The target was ribosome-binding factor A from Rickettsiales.

Target sequence: MTYQYKKPPTNRQLKVSELIKQEMAMIFAKGEIFLPELEKIPVTVTDVKISADLKISTIFINPLDDKIDKDLIKALNILAPEYRKKISNRINLKFSPQIRFQIDKFIDEKINIEKLFDKVNAN

Starting minibinder: HLSKKERKKREKMVRMSNIFFDKGRRLKMQGKIKLFEKASIEFLKEFKKNFNPTKKEILENVKHIEEILGYPLKGYEYLLN

A model of the two together, with the target as the first chain:
Amino acid sequence: MTYQYKKPPTNRQLKVSELIKQEMAMIFAKGEIFLPELEKIPVTVTDVKISADLKISTIFINPLDDKIDKDLIKALNILAPEYRKKISNRINLKFSPQIRFQIDKFIDEKINIEKLFDKVNAN
Amino acid sequence: HLSKKERKKREKMVRMSNIFFDKGRRLKMQGKIKLFEKASIEFLKEFKKNFNPTKKEILENVKHIEEILGYPLKGYEYLLN
Repeated sequence: MTYQYKKPPTNRQLKVSELIKQEMAMIFAKGEIFLPELEKIPVTVTDVKISADLKISTIFINPLDDKIDKDLIKALNILAPEYRKKISNRINLKFSPQIRFQIDKFIDEKINIEKLFDKVNAN
Repeated sequence: HLSKKERKKREKMVRMSNIFFDKGRRLKMQGKIKLFEKASIEFLKEFKKNFNPTKKEILENVKHIEEILGYPLKGYEYLLN
């Protein structure tokens, strides 16, 4: 079986994903939407990916405590319309993508890549 | 036909490369292309060390890096042995 490198995102996909990532991180940091599970287990936004048609945005999160509760992801996705509304109001998109949340399964690989850039940047 | 172990290794290789390329594209948008260029040499060194890839697999990564850079990458050729 073969595997394939991902098709690169367009510049518009990258721009929108970065805007959503910044605003979502702010919403979590300020606690702008009340969720008891987030008060117990704070989360970090590690990545945002948007579909090619710009209709679906996937927010990848890493809970800061490894006590990952399956109910956390369910609760976030139940509240996805509220997160969508806040994002839409802030970044003034002509249309807003649907929001969905997933645990970042590849955080260790992403950390290793960040360490590589940190090493290069220190020199 | 690759074994199950070889397929998992291959999948990890491509995943690591895609994560690196995604970061590179974001750095390009930020005007930090020189940081990505420097990191590309270090990434190829780590890629070779961690996965013992073929020359073709190294060159495939170089191709994707050069597509992001918009110019030829230099300094990797010693990794081709």

All structures and outcomes here were computed rather than measured, with each change judged by how its predicted interface scored.

The first variant made the binder substitutions p.Leu2Val + p.Ser17Asn + p.Phe21Pro + p.Lys38Glu. Ser17 and Phe21 had rested against target Tyr5 and Lys38 against target Val120, while Leu2 had hardly touched anything. It ranked far worse than the starting design, which remained the reference (the best design so far). No reliable pose emerged, perhaps because proline disrupted the first helix while removing an aromatic contact.

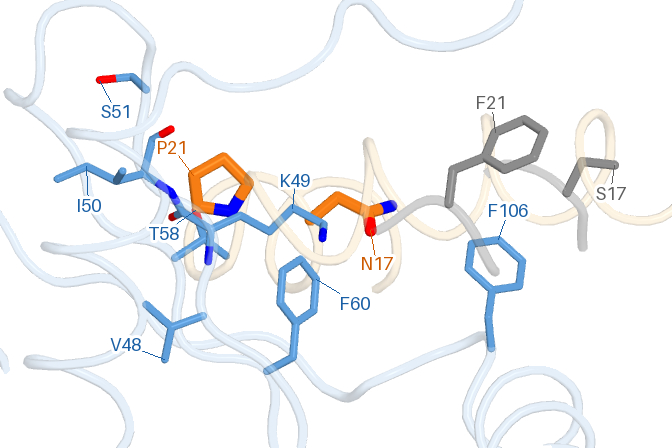
Substitutions p.Phe21Pro + p.Ser17Asn are overlaid on the earlier pose near target Lys49 and Phe60, with old side chains gray, new ones orange and target residues blue. Here and below, any dashes link polar atoms that lie close in one sampled model; the text counts only contacts that most of the models share.

In p.Phe20Val + p.Arg25Phe + p.Glu57Gln, Phe20 had contacted target Ile113 and Phe117, Arg25 had lain against target Pro8, Pro9 and Leu14, and Glu57 had lacked a steady partner. The modelled interface improved, making this the reference. Val20 kept both contacts, Phe25 covered the two prolines, and Gln57 stayed unengaged. Aromatic rings stack well on proline, a plausible but unisolated source of the gain.

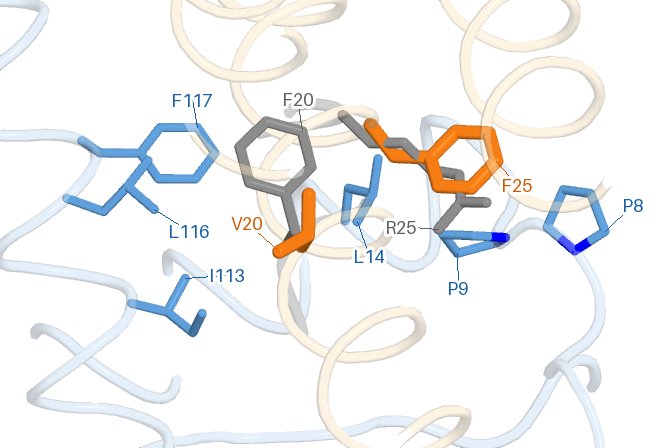
Substitutions p.Arg25Phe + p.Phe20Val appear with target Pro8, Pro9, Ile113 and Phe117.

Next came p.Arg15Met + p.Asn18His + p.Ile19Asp + p.Phe43Leu. Arg15 had formed a salt bridge with target Glu109, Asn18 had hydrogen-bonded to the target backbone at Gln4 and Lys6, and Ile19 had touched target Glu109, Lys110 and Ile113. The variant came out far behind in the prediction and could not be placed confidently. Putting aspartate between a hydrophobic side chain and another acid was probably costly.

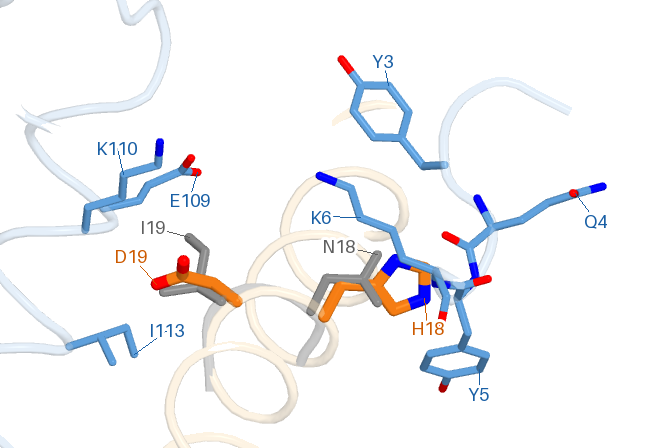
Substitutions p.Asn18His + p.Ile19Asp are overlaid on the earlier pose beside target Gln4, Lys6, Glu109 and Ile113.

With p.Met16Tyr + p.Arg26Tyr + p.Leu35Phe + p.Asn61Met, the best-connected residue replaced was Arg26, which had touched Leu14, hydrogen-bonded to Ser17 and paired with Glu18 on the target. The result was inferior by the score. Tyr26 kept only the leucine contact, and the extra packing at the other three positions apparently did not offset the lost polar bonds.

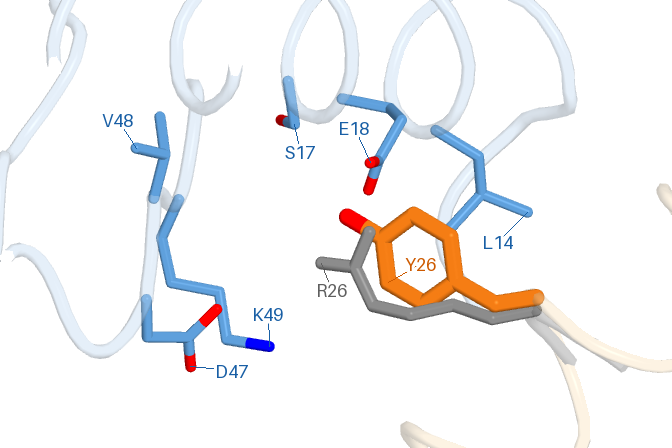
Substitution p.Arg26Tyr is shown with target Leu14, Ser17 and Glu18.

The same arginine changed in p.Glu11Asn + p.Arg26Gln + p.Glu46Ile + p.Glu60Val, along with Glu11, a neighbour of target Tyr3. The modelled interface deteriorated sharply. Neither Asn11 nor Gln26 held a steady contact, suggesting that these shorter, neutral side chains could not engage the old partners.

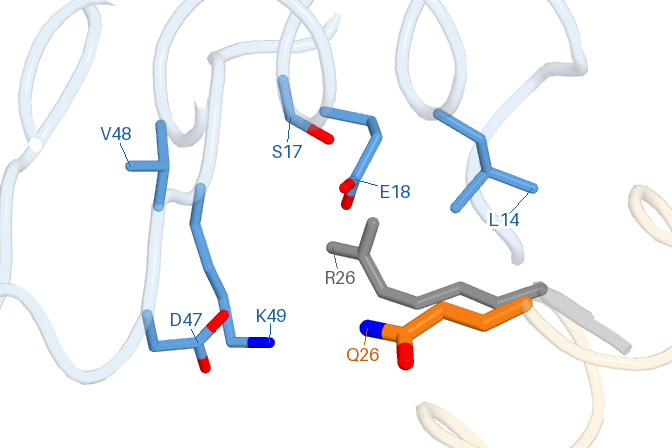
Substitution p.Arg26Gln appears beside target Leu14, Ser17 and Glu18.

Before p.Val14Ile + p.Phe25Met + p.Glu46Thr, Val14 had lain along target Tyr3, Gln4 and Tyr5, and Phe25 on the proline pair. This variant ranked far worse. Ile14 kept its partners, but Met25 reached only target Pro8, the pose shifted, and binder Asp22 lost its salt bridge to target Lys49. Losing the flat ring may have loosened the fit.

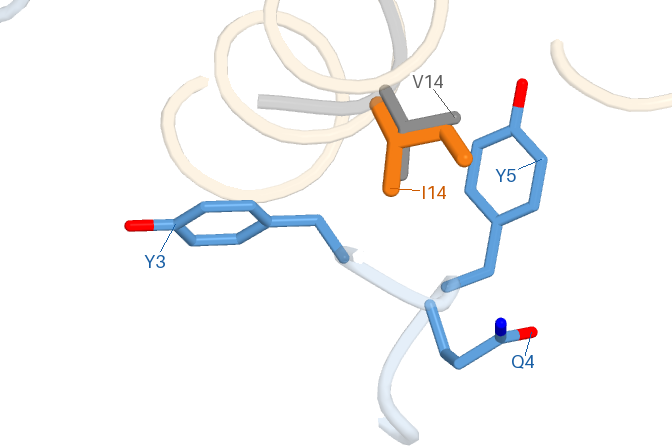
Substitution p.Val14Ile is drawn with target Tyr3, Gln4 and Tyr5.

The variant p.Asn18Ile + p.Phe25Arg + p.Met29Glu + p.Glu46Tyr replaced the backbone-bonding Asn18, the ring on the prolines, and Met29, which had touched target Asn11, Leu14 and Lys15. These substitutions were expected to hurt badly. Glu29 gained a salt bridge to target Lys15, but Arg25 met only one proline, and Ile18 only target Tyr3. Isoleucine's side chain cannot hydrogen-bond, which likely contributed.

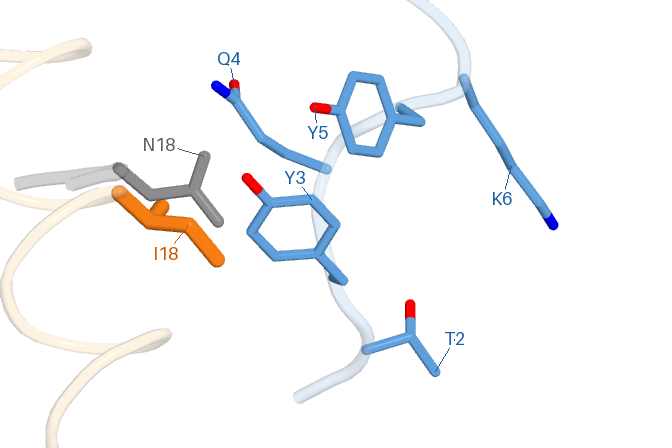
Substitution p.Asn18Ile appears alongside target residues Thr2 to Lys6.

In p.Asn18Phe + p.Phe25Trp + p.Glu42Val + p.His64Met, Asn18 and Phe25 changed again, together with Glu42, which had touched target Leu116 and Val120, and His64, which had touched target Tyr5. The prediction put it far behind. Trp25 and Val42 preserved their contacts, so the likelier causes were the missing backbone bonds at Phe18 and the disengagement of Met64.

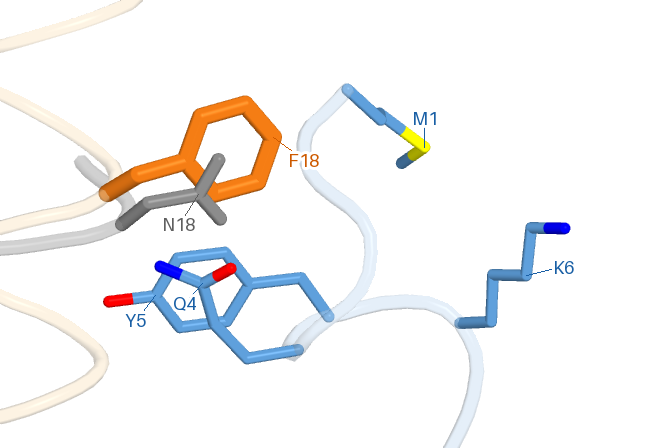
Substitution p.Asn18Phe is shown with target Gln4, Tyr5 and Lys6.

The residues replaced in p.Glu11Arg + p.Met16Gln + p.Ser17Lys + p.Phe36Ala had contacted target Tyr3, Ile113, Tyr5 and Phe117, respectively. By the score, the variant was far inferior. Without a dependable pose the cause stayed uncertain, though Lys17 may have crowded the target tyrosine and Ala36 may have left a cavity.

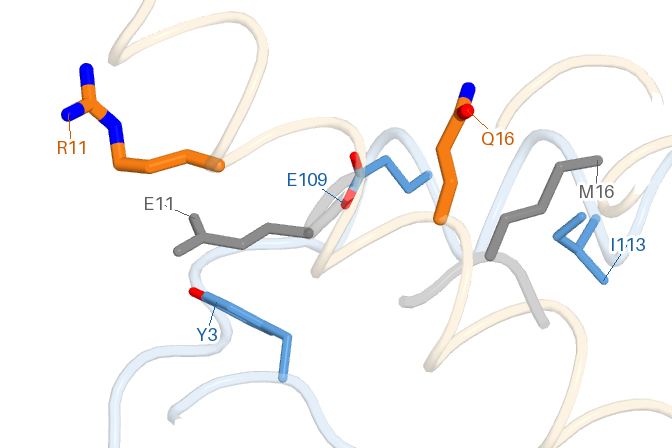
Substitutions p.Glu11Arg + p.Met16Gln are superimposed on the earlier pose with target Tyr3, Glu109 and Ile113.

Then came p.Arg15Phe + p.Lys23Phe + p.Lys38Asp + p.Ala39Leu. Arg15 and Lys23 had paired with target Glu109 and Glu114, while Lys38 and Ala39 had touched target Val120 and Phe117. It ranked far worse, with no trustworthy placement. Removing two salt bridges to the target helix was one plausible cause, and extra bulk at binder position 39 another.

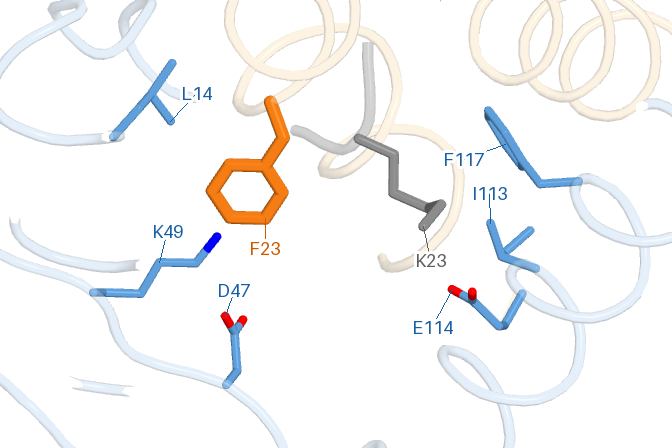
Substitution p.Lys23Phe is overlaid on the earlier pose near target Glu114 and Phe117.

Before p.Val14Phe + p.Met16Gln + p.Asp22Tyr + p.Phe25Tyr, Val14 had touched target Tyr3 to Tyr5, Met16 target Ile113, and Phe25 the prolines. Asp22 had paired with target Lys49 but sat near the like-charged target Asp47. The variant came out ahead in the prediction and became the reference. Phe14 and Tyr25 kept their partners, Gln16 added a hydrogen bond to target Glu109, and Tyr22 spread across target Pro9, Leu14 and Lys49. Broader packing and less repulsion may have helped, although no substitution was tested alone.

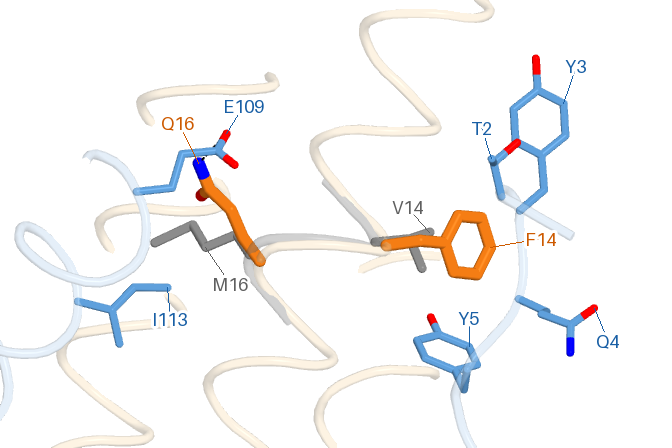
Substitutions p.Val14Phe + p.Met16Gln appear with target Tyr3, Tyr5, Glu109 and Ile113.

The variant p.Gln16Val + p.Tyr22Phe + p.Tyr25Leu revisited the residue bonded to target Glu109 and both tyrosines beside the prolines. The modelled interface deteriorated greatly. Val16 lacked the hydrogen bond, Phe22 left target Leu14 and Lys49, and Leu25 reached only target Pro9. Several contacts with target Tyr3 also vanished, suggesting that the disturbance spread along the helix.

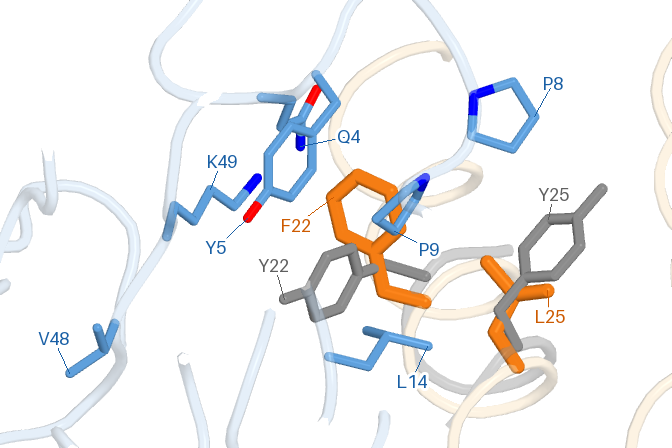
Substitutions p.Tyr22Phe + p.Tyr25Leu are drawn with target Pro8, Pro9, Leu14 and Lys49.

In p.Arg10Ile + p.Arg26Phe + p.Ala39Val, Arg10 had touched target Tyr3 and Ala39 target Phe117, while Arg26 by now only grazed target Leu14. The combination was expected to hurt severely and gave no reliable pose. Branched valine may have fitted poorly in alanine's place, but there were no contacts to confirm this.

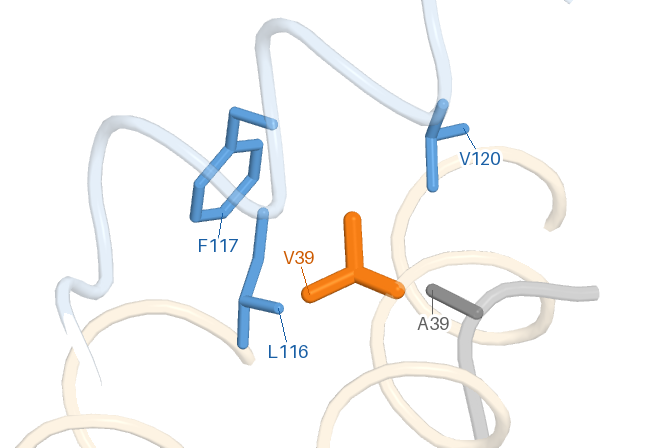
Substitution p.Ala39Val is shown beside target Leu116, Phe117 and Val120.

All three sites in p.Ile19Trp + p.Leu35Ser + p.Glu42Val had faced the target's C-terminal helix, touching its Lys110 and Ile113, Val120 and Asn121, and Leu116 and Val120, respectively. The variant ranked far worse, and its position was uncertain. Tryptophan was perhaps too large, and serine too small and polar, for this largely hydrophobic surface.

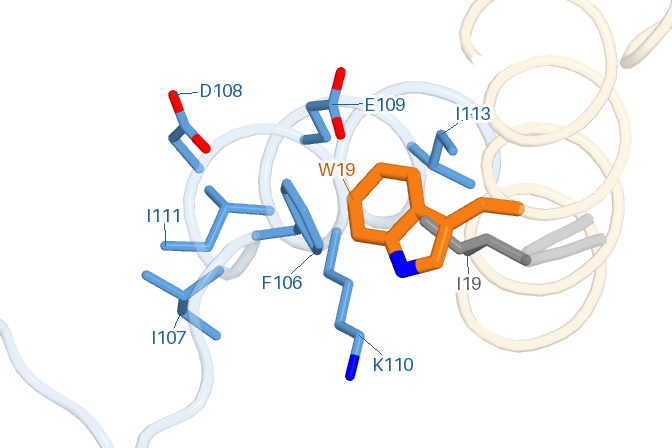
Substitution p.Ile19Trp is superimposed on the earlier pose near target Glu109, Lys110 and Ile113.

Before p.Lys23Arg + p.Tyr25Asn + p.Glu60Pro + p.Asn61Gln, Lys23 had paired with target Glu114, Tyr25 had covered the prolines, and Glu60 had hydrogen-bonded to target Tyr5. This variant fell far behind in the prediction, with no convincing pose. Losing the ring and putting proline into the third helix were the likeliest liabilities.

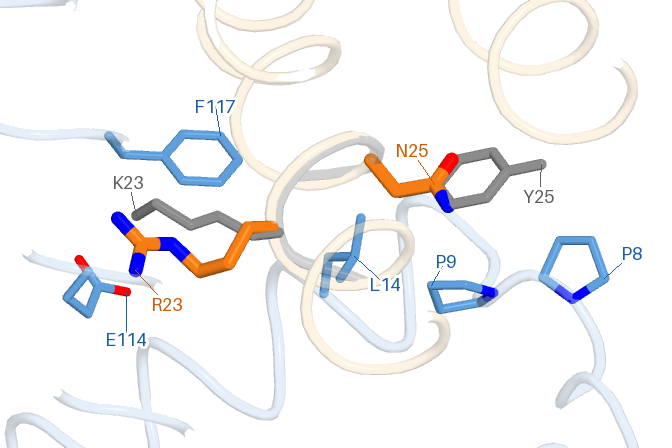
Substitutions p.Lys23Arg + p.Tyr25Asn are overlaid on the earlier pose with target Pro8, Pro9 and Glu114.

In p.Arg7Asp + p.Tyr25Phe + p.Glu42Met + p.Gln57Asn, Arg7 had touched target Tyr3, Tyr25 the prolines, and Glu42 target Leu116 and Val120. The result was far inferior by the score and could not be placed reliably. Phe25 had served in an earlier reference, which pointed tentatively to the other substitutions.

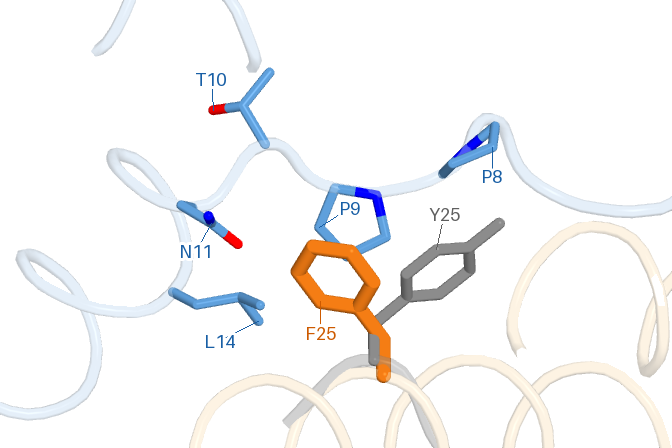
Substitution p.Tyr25Phe is superimposed on the earlier pose beside target Pro8 and Pro9.

The best design overall carried p.Val14Phe + p.Met16Gln + p.Phe20Val + p.Asp22Tyr + p.Arg25Tyr + p.Glu57Gln. It ranked far better than the start and had a confidently predicted interface.

Final sequence: HLSKKERKKREKMFRQSNIVFYKGYRLKMQGKIKLFEKASIEFLKEFKKNFNPTKKQILENVKHIEEILGYPLKGYEYLLN

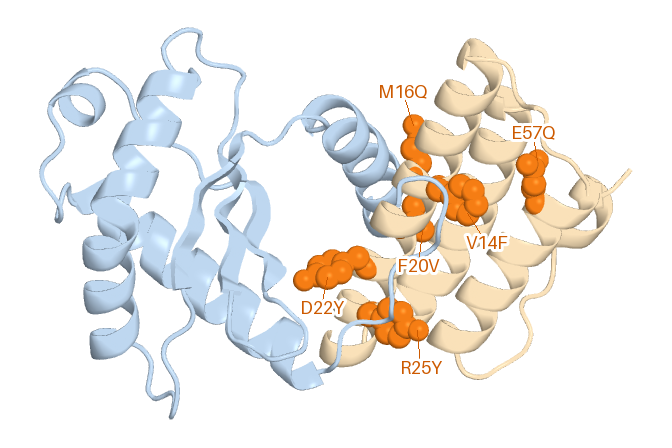
The final complex shows the target in pale blue and the binder in pale orange, with side chains changed from the start as orange spheres.

For this target, the predictions favored a long first helix engaging both the N-terminal stretch and the C-terminal helix, although grouped substitutions left each position's role an inference. On the N-terminal side, they favored aromatic binder residues at 14 and 21 against target Tyr5, Asn18 bonding to the target backbone, Tyr22 spanning target Pro9, Leu14 and Lys49, and tyrosine or phenylalanine at 25 over the proline pair. Along the C-terminal helix, they favored hydrophobic binder Ile19, Val20, Leu35, Phe36 and a small Ala39 against target Ile113, Phe117 and Val120, flanked by binder Arg15, Gln16 and Lys23 meeting target Glu109 and Glu114. They disfavored variants that put proline in a helix, placed charge or great bulk at binder position 19, removed the ring at 25, or gave up Asn18's hydrogen bonds or the salt bridges to those glutamates.